Antibody Fv substitutions against a MoaD/ThiS family protein

The target is a MoaD/ThiS family protein from an Armatimonadota bacterium; the sequence shown may be one domain of it.

Target sequence: MDAMKVEVRLFGSLREYLPQDARGHRAFVELDDGSTVHSLLQRLGVPNISYVVTVNDEAVDALHQLQDGDVVSVFPPIAGG

Starting antibody Fv, VH and VL: VH: QVQLVQSGAEVKKPGSSVKVSCKASGGTINNFPISWVRQAPGQGLEWMGWILKVFDATNYAQKFQGRVIITADESSNTAYMELNSLKSEDTAVYYCAKNKPIEFGGEKIIGFIAMDIWGQGTMVTVSS VL: DIVLTQTPLSLPVSLGDQASISCRSSQSLLNSNGNNYLHWYLQKPGQSPKLLIYKASNRESGVPDRFSGSGSGTDFTLKISRVEAEDLGVYFCSQGIRISSITFGAGTKLELK

In silico complex, binder last:
Amino acid sequence: MDAMKVEVRLFGSLREYLPQDARGHRAFVELDDGSTVHSLLQRLGVPNISYVVTVNDEAVDALHQLQDGDVVSVFPPIAGG
Amino acid sequence: QVQLVQSGAEVKKPGSSVKVSCKASGGTINNFPISWVRQAPGQGLEWMGWILKVFDATNYAQKFQGRVIITADESSNTAYMELNSLKSEDTAVYYCAKNKPIEFGGEKIIGFIAMDIWGQGTMVTVSS
Amino acid sequence: DIVLTQTPLSLPVSLGDQASISCRSSQSLLNSNGNNYLHWYLQKPGQSPKLLIYKASNRESGVPDRFSGSGSGTDFTLKISRVEAEDLGVYFCSQGIRISSITFGAGTKLELK
Repeated sequence: MDAMKVEVRLFGSLREYLPQDARGHRAFVELDDGSTVHSLLQRLGVPNISYVVTVNDEAVDALHQLQDGDVVSVFPPIAGG
Repeated sequence: QVQLVQSGAEVKKPGSSVKVSCKASGGTINNFPISWVRQAPGQGLEWMGWILKVFDATNYAQKFQGRVIITADESSNTAYMELNSLKSEDTAVYYCAKNKPIEFGGEKIIGFIAMDIWGQGTMVTVSS
Repeated sequence: DIVLTQTPLSLPVSLGDQASISCRSSQSLLNSNGNNYLHWYLQKPGQSPKLLIYKASNRESGVPDRFSGSGSGTDFTLKISRVEAEDLGVYFCSQGIRISSITFGAGTKLELK
């Protein structure tokens, strides 16, 4: 079973889903090869709702396949006005 | 509807610091990214970084990492850019700008695509 | 950093001319969502930049339809179908494919012959 490690950054109210070893709004998470953004968020227990996700600062969708060393940032929705 | 009004021109000596303010009206600075962009006389535009205060998230351009500090104060609805260890090549007009929002699924989410509202600019002159 | 190369750097025109400005990117600006994160600004003398076109081809509100943007990936073009006096100034392209790094082209000065 191959494994990879990603850095995850959760912002705002999403911080409660970070592992206990998190520093600020970031932590490292080990995943199986072939894992997606969706897989990562399920592992962390993040609710399945509309968020903006970036991988290495570029916007992606939930099906985006992660690679070892990726930096994943998750931003919750903000109410307009 | 959103307007950004910046602090006045400053003259500084080399080695000192400058802090430029950017006050928002018609919107809450907490809820949209504010970028800082500078323009040396007769030159092009250079992005320095952004802040999104609602999440305490910042990004700095690599060139300015370690010299620039971008902050925001929700209670005064004002963003700030501080540039340290000034040199003569830091002489420029400094702009703040709001990024355009992106919408997913009917919810407004942070936009980093374009700067749709700009402040009037603040001239900072660094001379001995 | 992603480098944007604008051509020409100076574009002399007569009023009523068609004008065309090129912006080439050192890396693709096309996201997997189908959007090109390339934008165009106009800066008139003594003024702040003003957004004209965002995401390659979308006109910002209040921008006349004589302005159009096109291109994808690494090659982008801004066209003005009939230049008016109010269009004179410096045009900048800008990219933001990654939220951590925004860059600008060097600018194209649109000026009277």

Every structure and every binding outcome described here is computed, and none has been measured.

The first candidate carries a single VH substitution, I109M, in CDR-H3 (residues are counted straight along each chain). It is predicted to bind more tightly than the starting design. Ile109 rests against one target residue, Val52. Met109 reaches more of the surface, touching the target's Ser50, Tyr51, Val52 and Pro77. The likely reason is size: methionine's longer, flexible side chain can cover more of this largely nonpolar patch than isoleucine can. I109M is carried forward, so the baseline now has Met109.

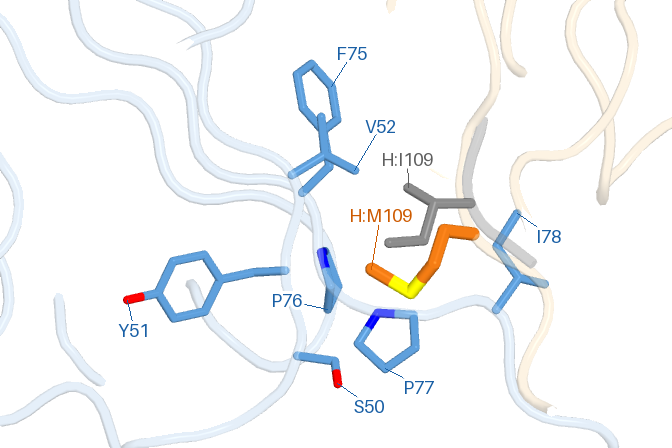
Close-up of VH I109M, with the old side chain in gray, the new one in orange and the target's residues, including Ser50, Tyr51, Val52 and Pro77, in blue. Each close-up shows one of several predicted models, with close polar atoms joined by dashes; the description keeps to bonds found in a majority of the models.

The next candidate has I99V in CDR-L3 of VL. Predicted affinity falls sharply. In the baseline, the backbone of Ile99 hydrogen-bonds with the backbone of the target's Asp57, and its side chain lies against the same residue. With Val99, the model gives no dependable placement for this residue at the interface. Valine is only slightly smaller than isoleucine and equally nonpolar, so the contacts do not explain why the predicted loss is so large. The baseline keeps Ile99.

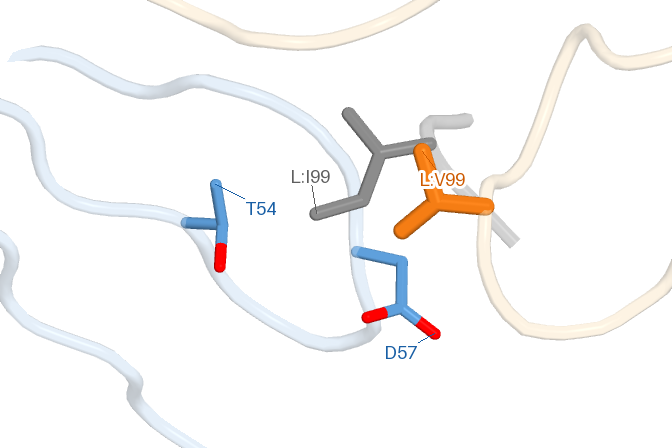
Close-up of VL I99V, with the target's Thr54 and Asp57.

Two positions earlier in the same loop, the substitution is VL I97A. This candidate is expected to be a much weaker binder. Ile97 sits against the target's Glu58, whereas Ala97 only grazes Asp57 and Glu58. The neighboring VL Arg98 also loses its salt bridge with Glu58. The short alanine side chain probably leaves too little contact here, and the lost salt bridge may add to the penalty. Ile97 stays in the baseline.

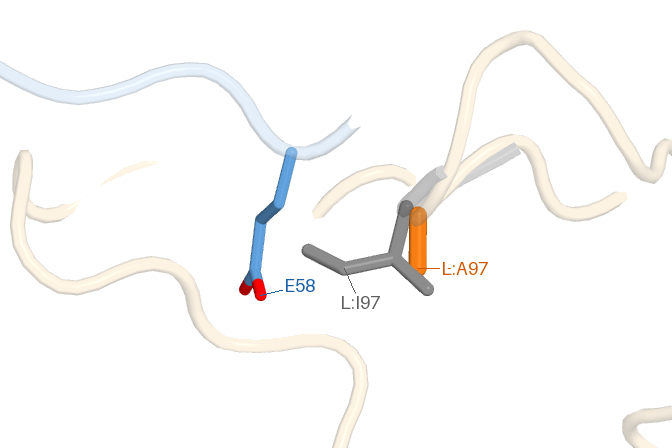
Close-up of VL I97A, with the target's Glu58.

VL Arg98 is itself replaced in the next candidate, by R98M. It is predicted to bind more weakly than the baseline. Arg98 lies against the target's Asp57 and Glu58 and forms a salt bridge with Glu58. Met98 keeps contact with Asp57 alone. Methionine carries no charge, so the loss of attraction to an acidic stretch of the target is a reasonable explanation. The baseline is unchanged.

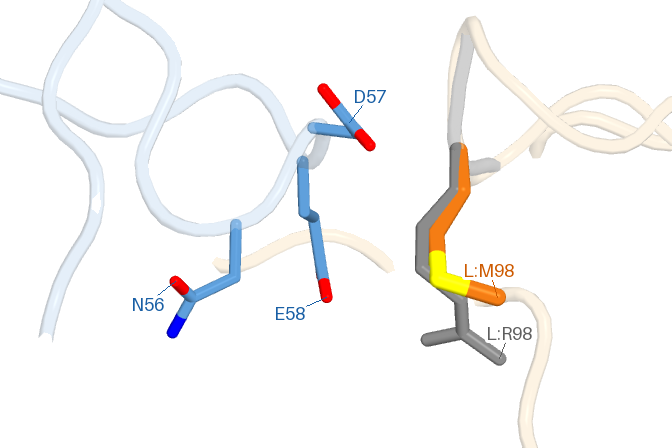
Close-up of VL R98M, with the target's Asn56, Asp57 and Glu58.

Four substitutions arrive together in the following candidate: A57L in CDR-H2, M109Y and I110A in CDR-H3, and I97L in CDR-L3 of VL. As a set, they are predicted to bind more tightly than the baseline. VH Ala57 just brushes the target's Phe11, while Leu57 sits against both Phe11 and Phe75. VH Tyr109 keeps the contacts Met109 had with Ser50, Tyr51, Val52 and Pro77, adds Pro76, and its side chain hydrogen-bonds to the backbone of Ser50. VH Ala110 gives up most of the contact Ile110 had with Ile78. VL Leu97 remains against Glu58, as Ile97 was. The larger side chains at VH 57 and 109 plausibly outweigh the loss at 110, but no single substitution can be given the credit. All four are carried forward.

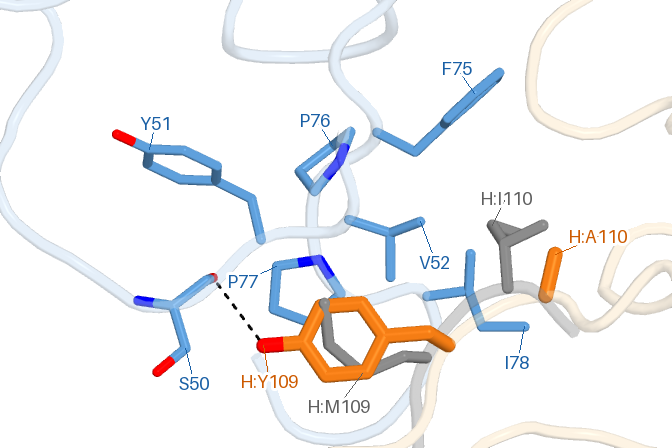
Close-up of VH M109Y and I110A, with target residues including Ser50, Tyr51, Val52, Pro76, Pro77 and Ile78.

VL position 98 comes up again, now as R98K. Predicted affinity is essentially unchanged. Arg98 touches the target's Asp57 and Glu58 and has a salt bridge with Glu58; Lys98 touches both residues, though the model shows no salt bridge for it. Lysine is also positively charged, which probably suits these two acidic residues well enough to make up for the missing salt bridge. With no predicted gain, the baseline retains Arg98.

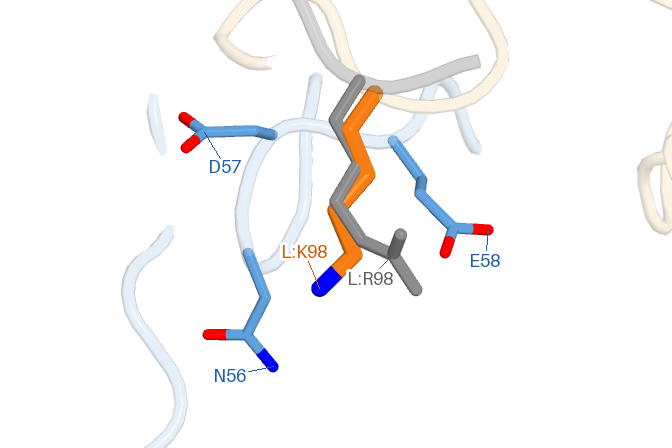
Close-up of VL R98K, with the target's Asn56, Asp57 and Glu58.

In CDR-L1, the next candidate has VL N31I. It is expected to be a weaker binder than the baseline. The side chain of Asn31 hydrogen-bonds to the backbone of the target's Ala59. Ile31 cannot do this and rests on Val60 instead. Other contacts shift too: VH Phe112 now meets Phe75, VL Ser32 and the backbone of VL Asn33 hydrogen-bond to Asp61, and VL Arg98 no longer lies against Asp57. These gains do not appear to compensate, perhaps because a nonpolar side chain has replaced one that met the target's backbone with a hydrogen bond. Asn31 remains.

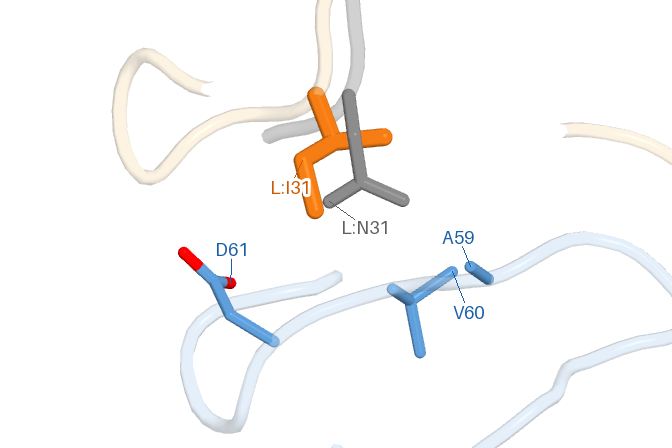
Close-up of VL N31I, the old binder laid onto the new pose, with the target's Ala59, Val60 and Asp61.

The next substitution, VH E107H, is in CDR-H3. This candidate is predicted to bind about as well as the baseline. Glu107 sits against the target's Pro77, and His107 does the same. Since proline has no charge to answer, exchanging an acidic side chain for histidine probably matters little here. The baseline keeps Glu107.

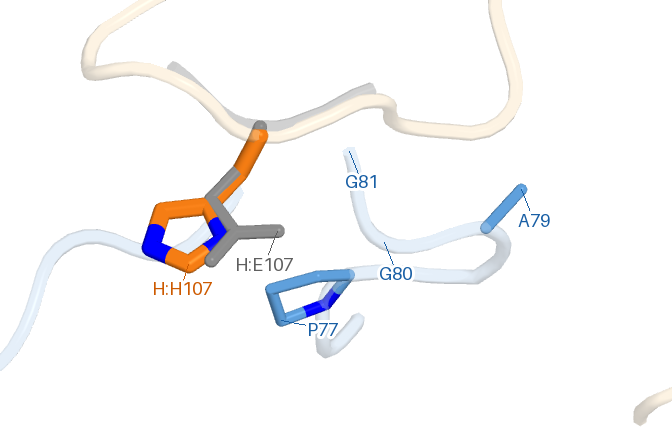
Close-up of VH E107H, with the target's Pro77, Ala79, Gly80 and Gly81.

CDR-H2 is the site of the following candidate, VH F55G. Predicted affinity drops by a large margin. In the baseline, Phe55 has the broadest set of contacts in its loop, touching the target's Phe11, Gly12, Phe75, Pro76 and Ile78. Glycine has no side chain to fill that space, and the model no longer places the residue with any confidence. Losing a large aromatic group from a mostly nonpolar surface is the likely cause. Phe55 stays.

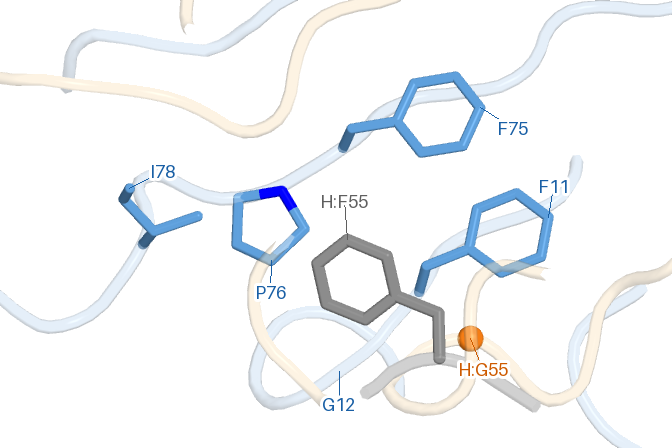
Close-up of VH F55G, with the target's Phe11, Gly12, Phe75, Pro76 and Ile78.

VL Arg98 changes once more, in a candidate with R98L. It is predicted to bind far more weakly than the baseline. Leu98 touches the target's Asp57 and Glu58, just as Arg98 does, but the salt bridge with Glu58 is gone. Two contacts appear elsewhere, VH Phe112 against Phe75 and a hydrogen bond from VL Asn31 to Glu58, without rescuing the prediction. Because the contact with both acidic residues survives, the missing positive charge is the most plausible reason. The baseline is left as it was.

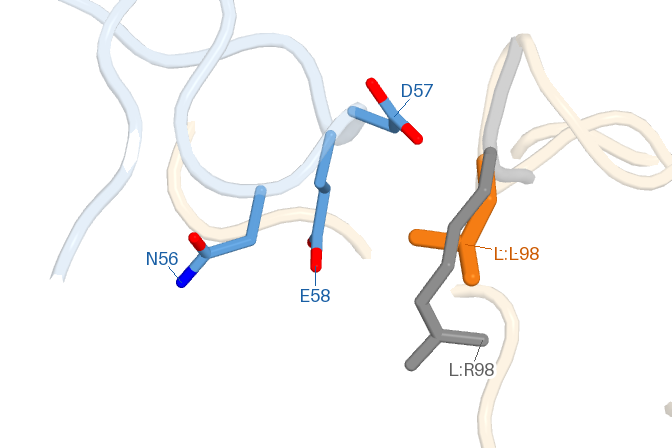
Close-up of VL R98L, with the target's Asn56, Asp57 and Glu58.

At the end of the same stretch of CDR-L3, the substitution is VL S100D. The candidate is expected to be a much weaker binder. Ser100 touches the target's Asp57 and hydrogen-bonds to it. Asp100 stays against Asp57 but brings a second negative charge close to it. VL Arg98 shifts as well, exchanging its salt bridge with Glu58 for one with Asp57 and hydrogen-bonding to the backbone of Asn56. Repulsion between the two like charges probably accounts for the loss. Ser100 is kept.

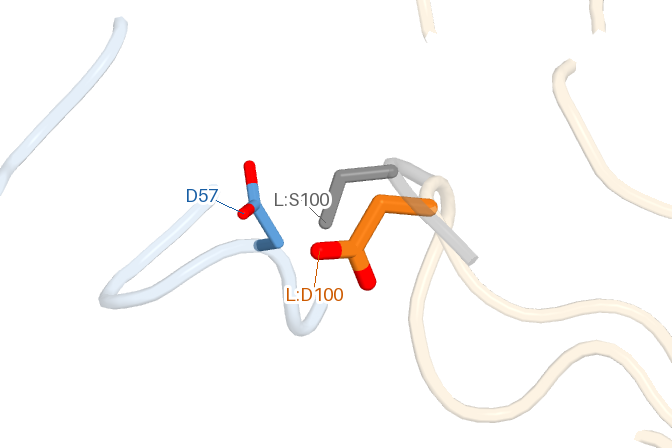
Close-up of VL S100D, with the target's Asp57.

The same residue is replaced by a nonpolar one in VL S100M. Here too, predicted affinity falls steeply. Met100 lies against the target's Asp57, but the hydrogen bond that Ser100 makes there is missing. Methionine is larger and cannot form that bond, so it is probably a poor match for an acidic partner. The baseline does not change.

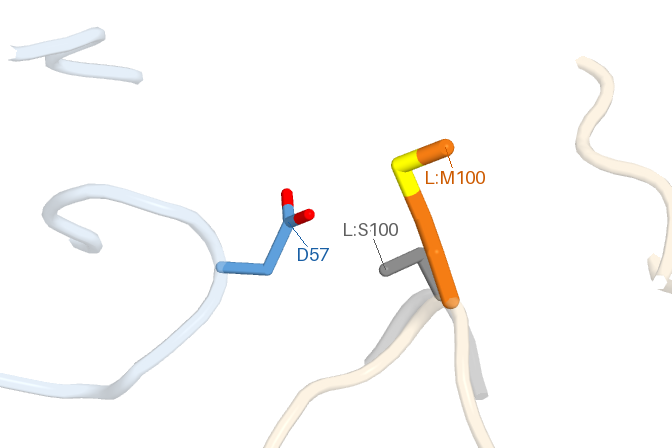
Close-up of VL S100M, with the target's Asp57.

VH position 107 returns with E107T. The prediction is level with the baseline. Thr107 touches the target's Pro77, as Glu107 does, and VH Phe112 gains contact with Phe75. The shared contact with Pro77 suggests that the position accepts side chains of different size and charge. Glu107 is retained.

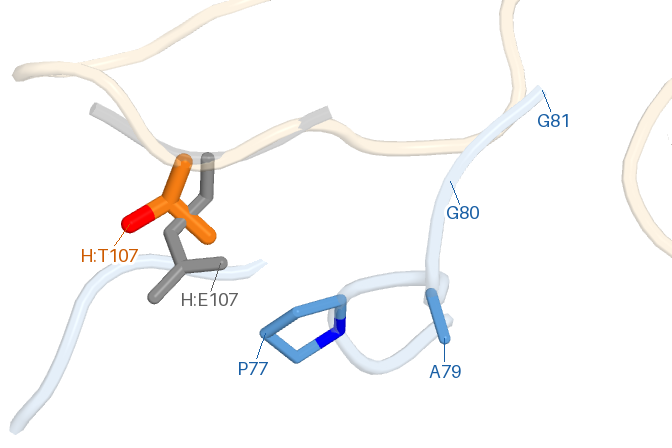
Close-up of VH E107T, with the target's Pro77, Ala79, Gly80 and Gly81.

Another candidate combines four substitutions: L57F in CDR-H2, K108Q and Y109N in CDR-H3, and S100T in CDR-L3 of VL. Together they are predicted to bind much more weakly than the baseline. Four sets of contacts are at stake: VH Leu57 against the target's Phe11 and Phe75; the backbone hydrogen bond between VH Lys108 and Ile78; VH Tyr109 across Ser50, Tyr51, Val52, Pro76 and Pro77, with its bond to the backbone of Ser50; and VL Ser100 with Asp57. None of the four new residues is placed reliably in the model. The smaller Asn109 may cover less of the surface than tyrosine, but the set cannot show which substitution does the harm. None is carried forward.

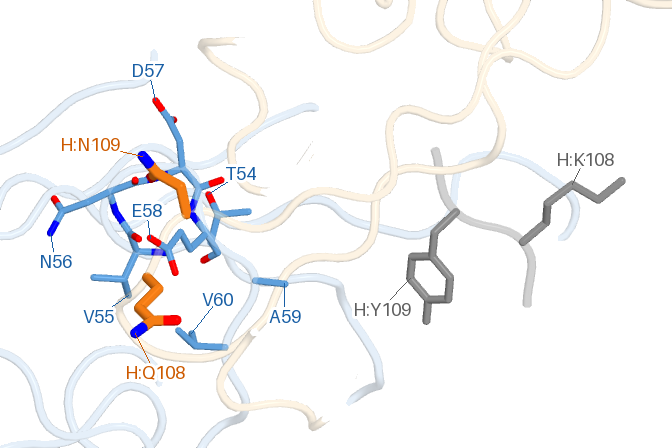
Close-up of VH Y109N and K108Q, the variant laid onto the earlier design's pose, with target residues including Asn56, Asp57, Glu58 and Ala59.

The next candidate has L97V in CDR-L3 of VL. Its predicted affinity matches the baseline's. Leu97 sits against the target's Glu58, and Val97 does too. Valine is smaller than leucine, yet it evidently keeps enough nonpolar bulk to hold this contact in the model. The baseline keeps Leu97.

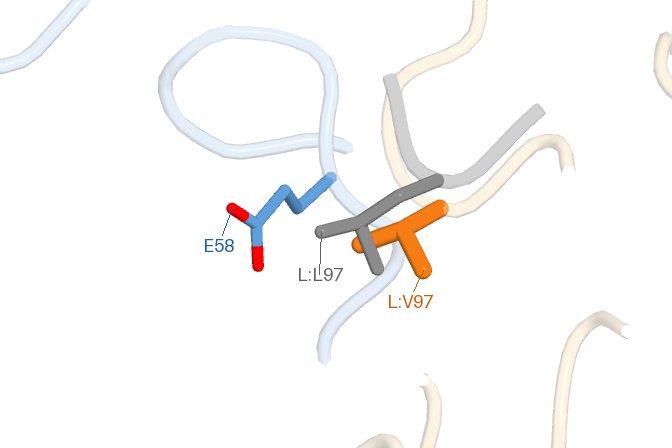
Close-up of VL L97V, with the target's Glu58.

Four changes are again made at once: F104S and K108L in CDR-H3 of VH, with N33D in CDR-L1 and I99T in CDR-L3 of VL. The combination is expected to be a weaker binder than the baseline. VH Phe104 lies against the target's Val52, while Ser104 merely skims Ser50. VH Leu108 preserves the backbone hydrogen bond with Ile78 and adds side-chain contact with it. VL Asn33 has only a marginal contact with Ala59, and Asp33 has none that lasts. VL Thr99 keeps the backbone hydrogen bond with Asp57 but loses the side-chain contact. Reduced nonpolar contact at VH 104 and VL 99 may contribute, though the substitutions are not separated. The baseline stands.

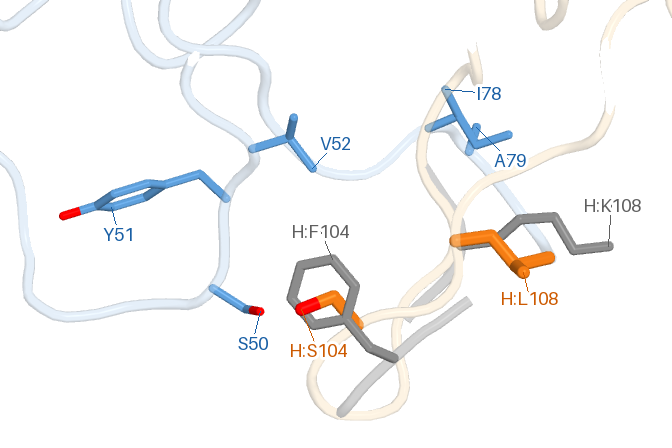
Close-up of VH K108L and F104S, with the target's Ser50, Tyr51, Val52, Ile78 and Ala79.

In CDR-H1, the substitution is VH P33T. This candidate is predicted to bind more tightly than the baseline. Neither Pro33 nor Thr33 has a lasting contact with the target. The one recorded change is at VH Lys108, whose side chain now lies against the target's Ile78. An indirect effect is possible, but the contacts do not establish how residue 33 would produce it. P33T is carried forward, and the baseline now has Thr33.

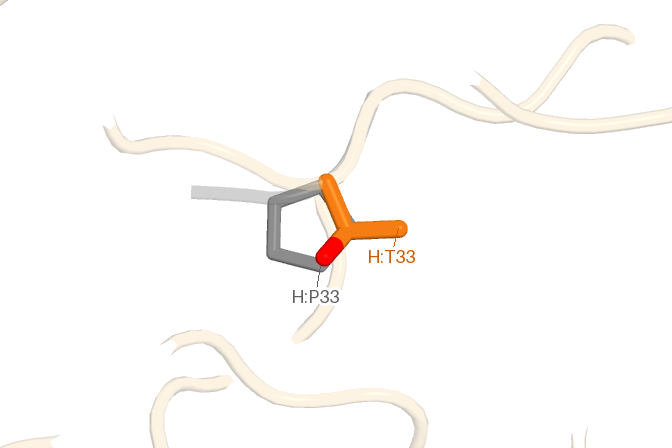
Close-up of VH P33T, where no target residue is close enough to be drawn.

The last candidate has G105N in CDR-H3 of VH. No real change in affinity is predicted. Gly105 only skirts the target's Ser50, and Asn105 does likewise, so the added polar side chain seems to find little to engage. Gly105 remains.

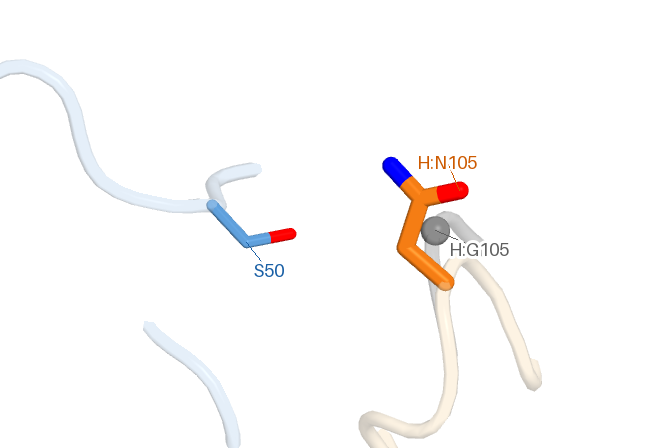
Close-up of VH G105N, with the target's Ser50.

The best design is therefore the baseline that carries P33T, A57L, I109Y and I110A in VH and I97L in VL. It is predicted to bind far more tightly than the starting design.

Final design, VH and VL: VH: QVQLVQSGAEVKKPGSSVKVSCKASGGTINNFTISWVRQAPGQGLEWMGWILKVFDLTNYAQKFQGRVIITADESSNTAYMELNSLKSEDTAVYYCAKNKPIEFGGEKYAGFIAMDIWGQGTMVTVSS VL: DIVLTQTPLSLPVSLGDQASISCRSSQSLLNSNGNNYLHWYLQKPGQSPKLLIYKASNRESGVPDRFSGSGSGTDFTLKISRVEAEDLGVYFCSQGLRISSITFGAGTKLELK

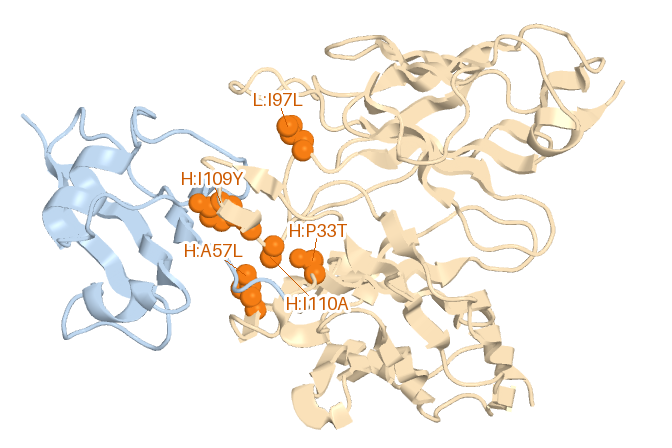
The whole final complex, with the target in pale blue, the binder in pale orange and the side chains that differ from the start shown as orange spheres.

What the predictions favor on this target is a nonpolar VH surface beside a polar, charge-matched VL edge. On the VH side, position 55 calls for a large aromatic side chain: Phe55 spans the target's Phe11, Gly12, Phe75, Pro76 and Ile78, and glycine there is predicted to be very costly. Position 109 favors reach. Methionine alone improves on isoleucine, and tyrosine belongs to a set that improves further, touching the surface from Tyr51 to Pro77 and bonding to the target's backbone. Leucine at 57 comes from that same set, so its own value is likely but unproven. Position 108 contributes a backbone hydrogen bond to Ile78, and its side chain has been changed only within weaker combinations. Positions 105 and 107 tolerate the changes seen, which makes them less promising places to look for affinity. Thr33 is favored for reasons the contacts leave open.

On the VL side, position 98 needs a positive charge facing Asp57 and Glu58: arginine and lysine are predicted to be equivalent, while methionine and leucine both lose. Position 97 wants a mid-sized nonpolar side chain against Glu58; leucine and valine are level, and alanine is too small. Position 100 favors a small side chain that can hydrogen-bond to Asp57, as serine does; aspartate and methionine are both predicted to be poor, and threonine has appeared only in a failing set. Position 31 favors asparagine, which bonds to the backbone of Ala59. Isoleucine at 99 is best left alone, since valine is sharply worse and threonine occurs only in a weaker combination. Above all, the predictions advise against negative charge next to Asp57, against uncharged replacements for VL Arg98, and against trimming the side chains that cover the target's nonpolar surface.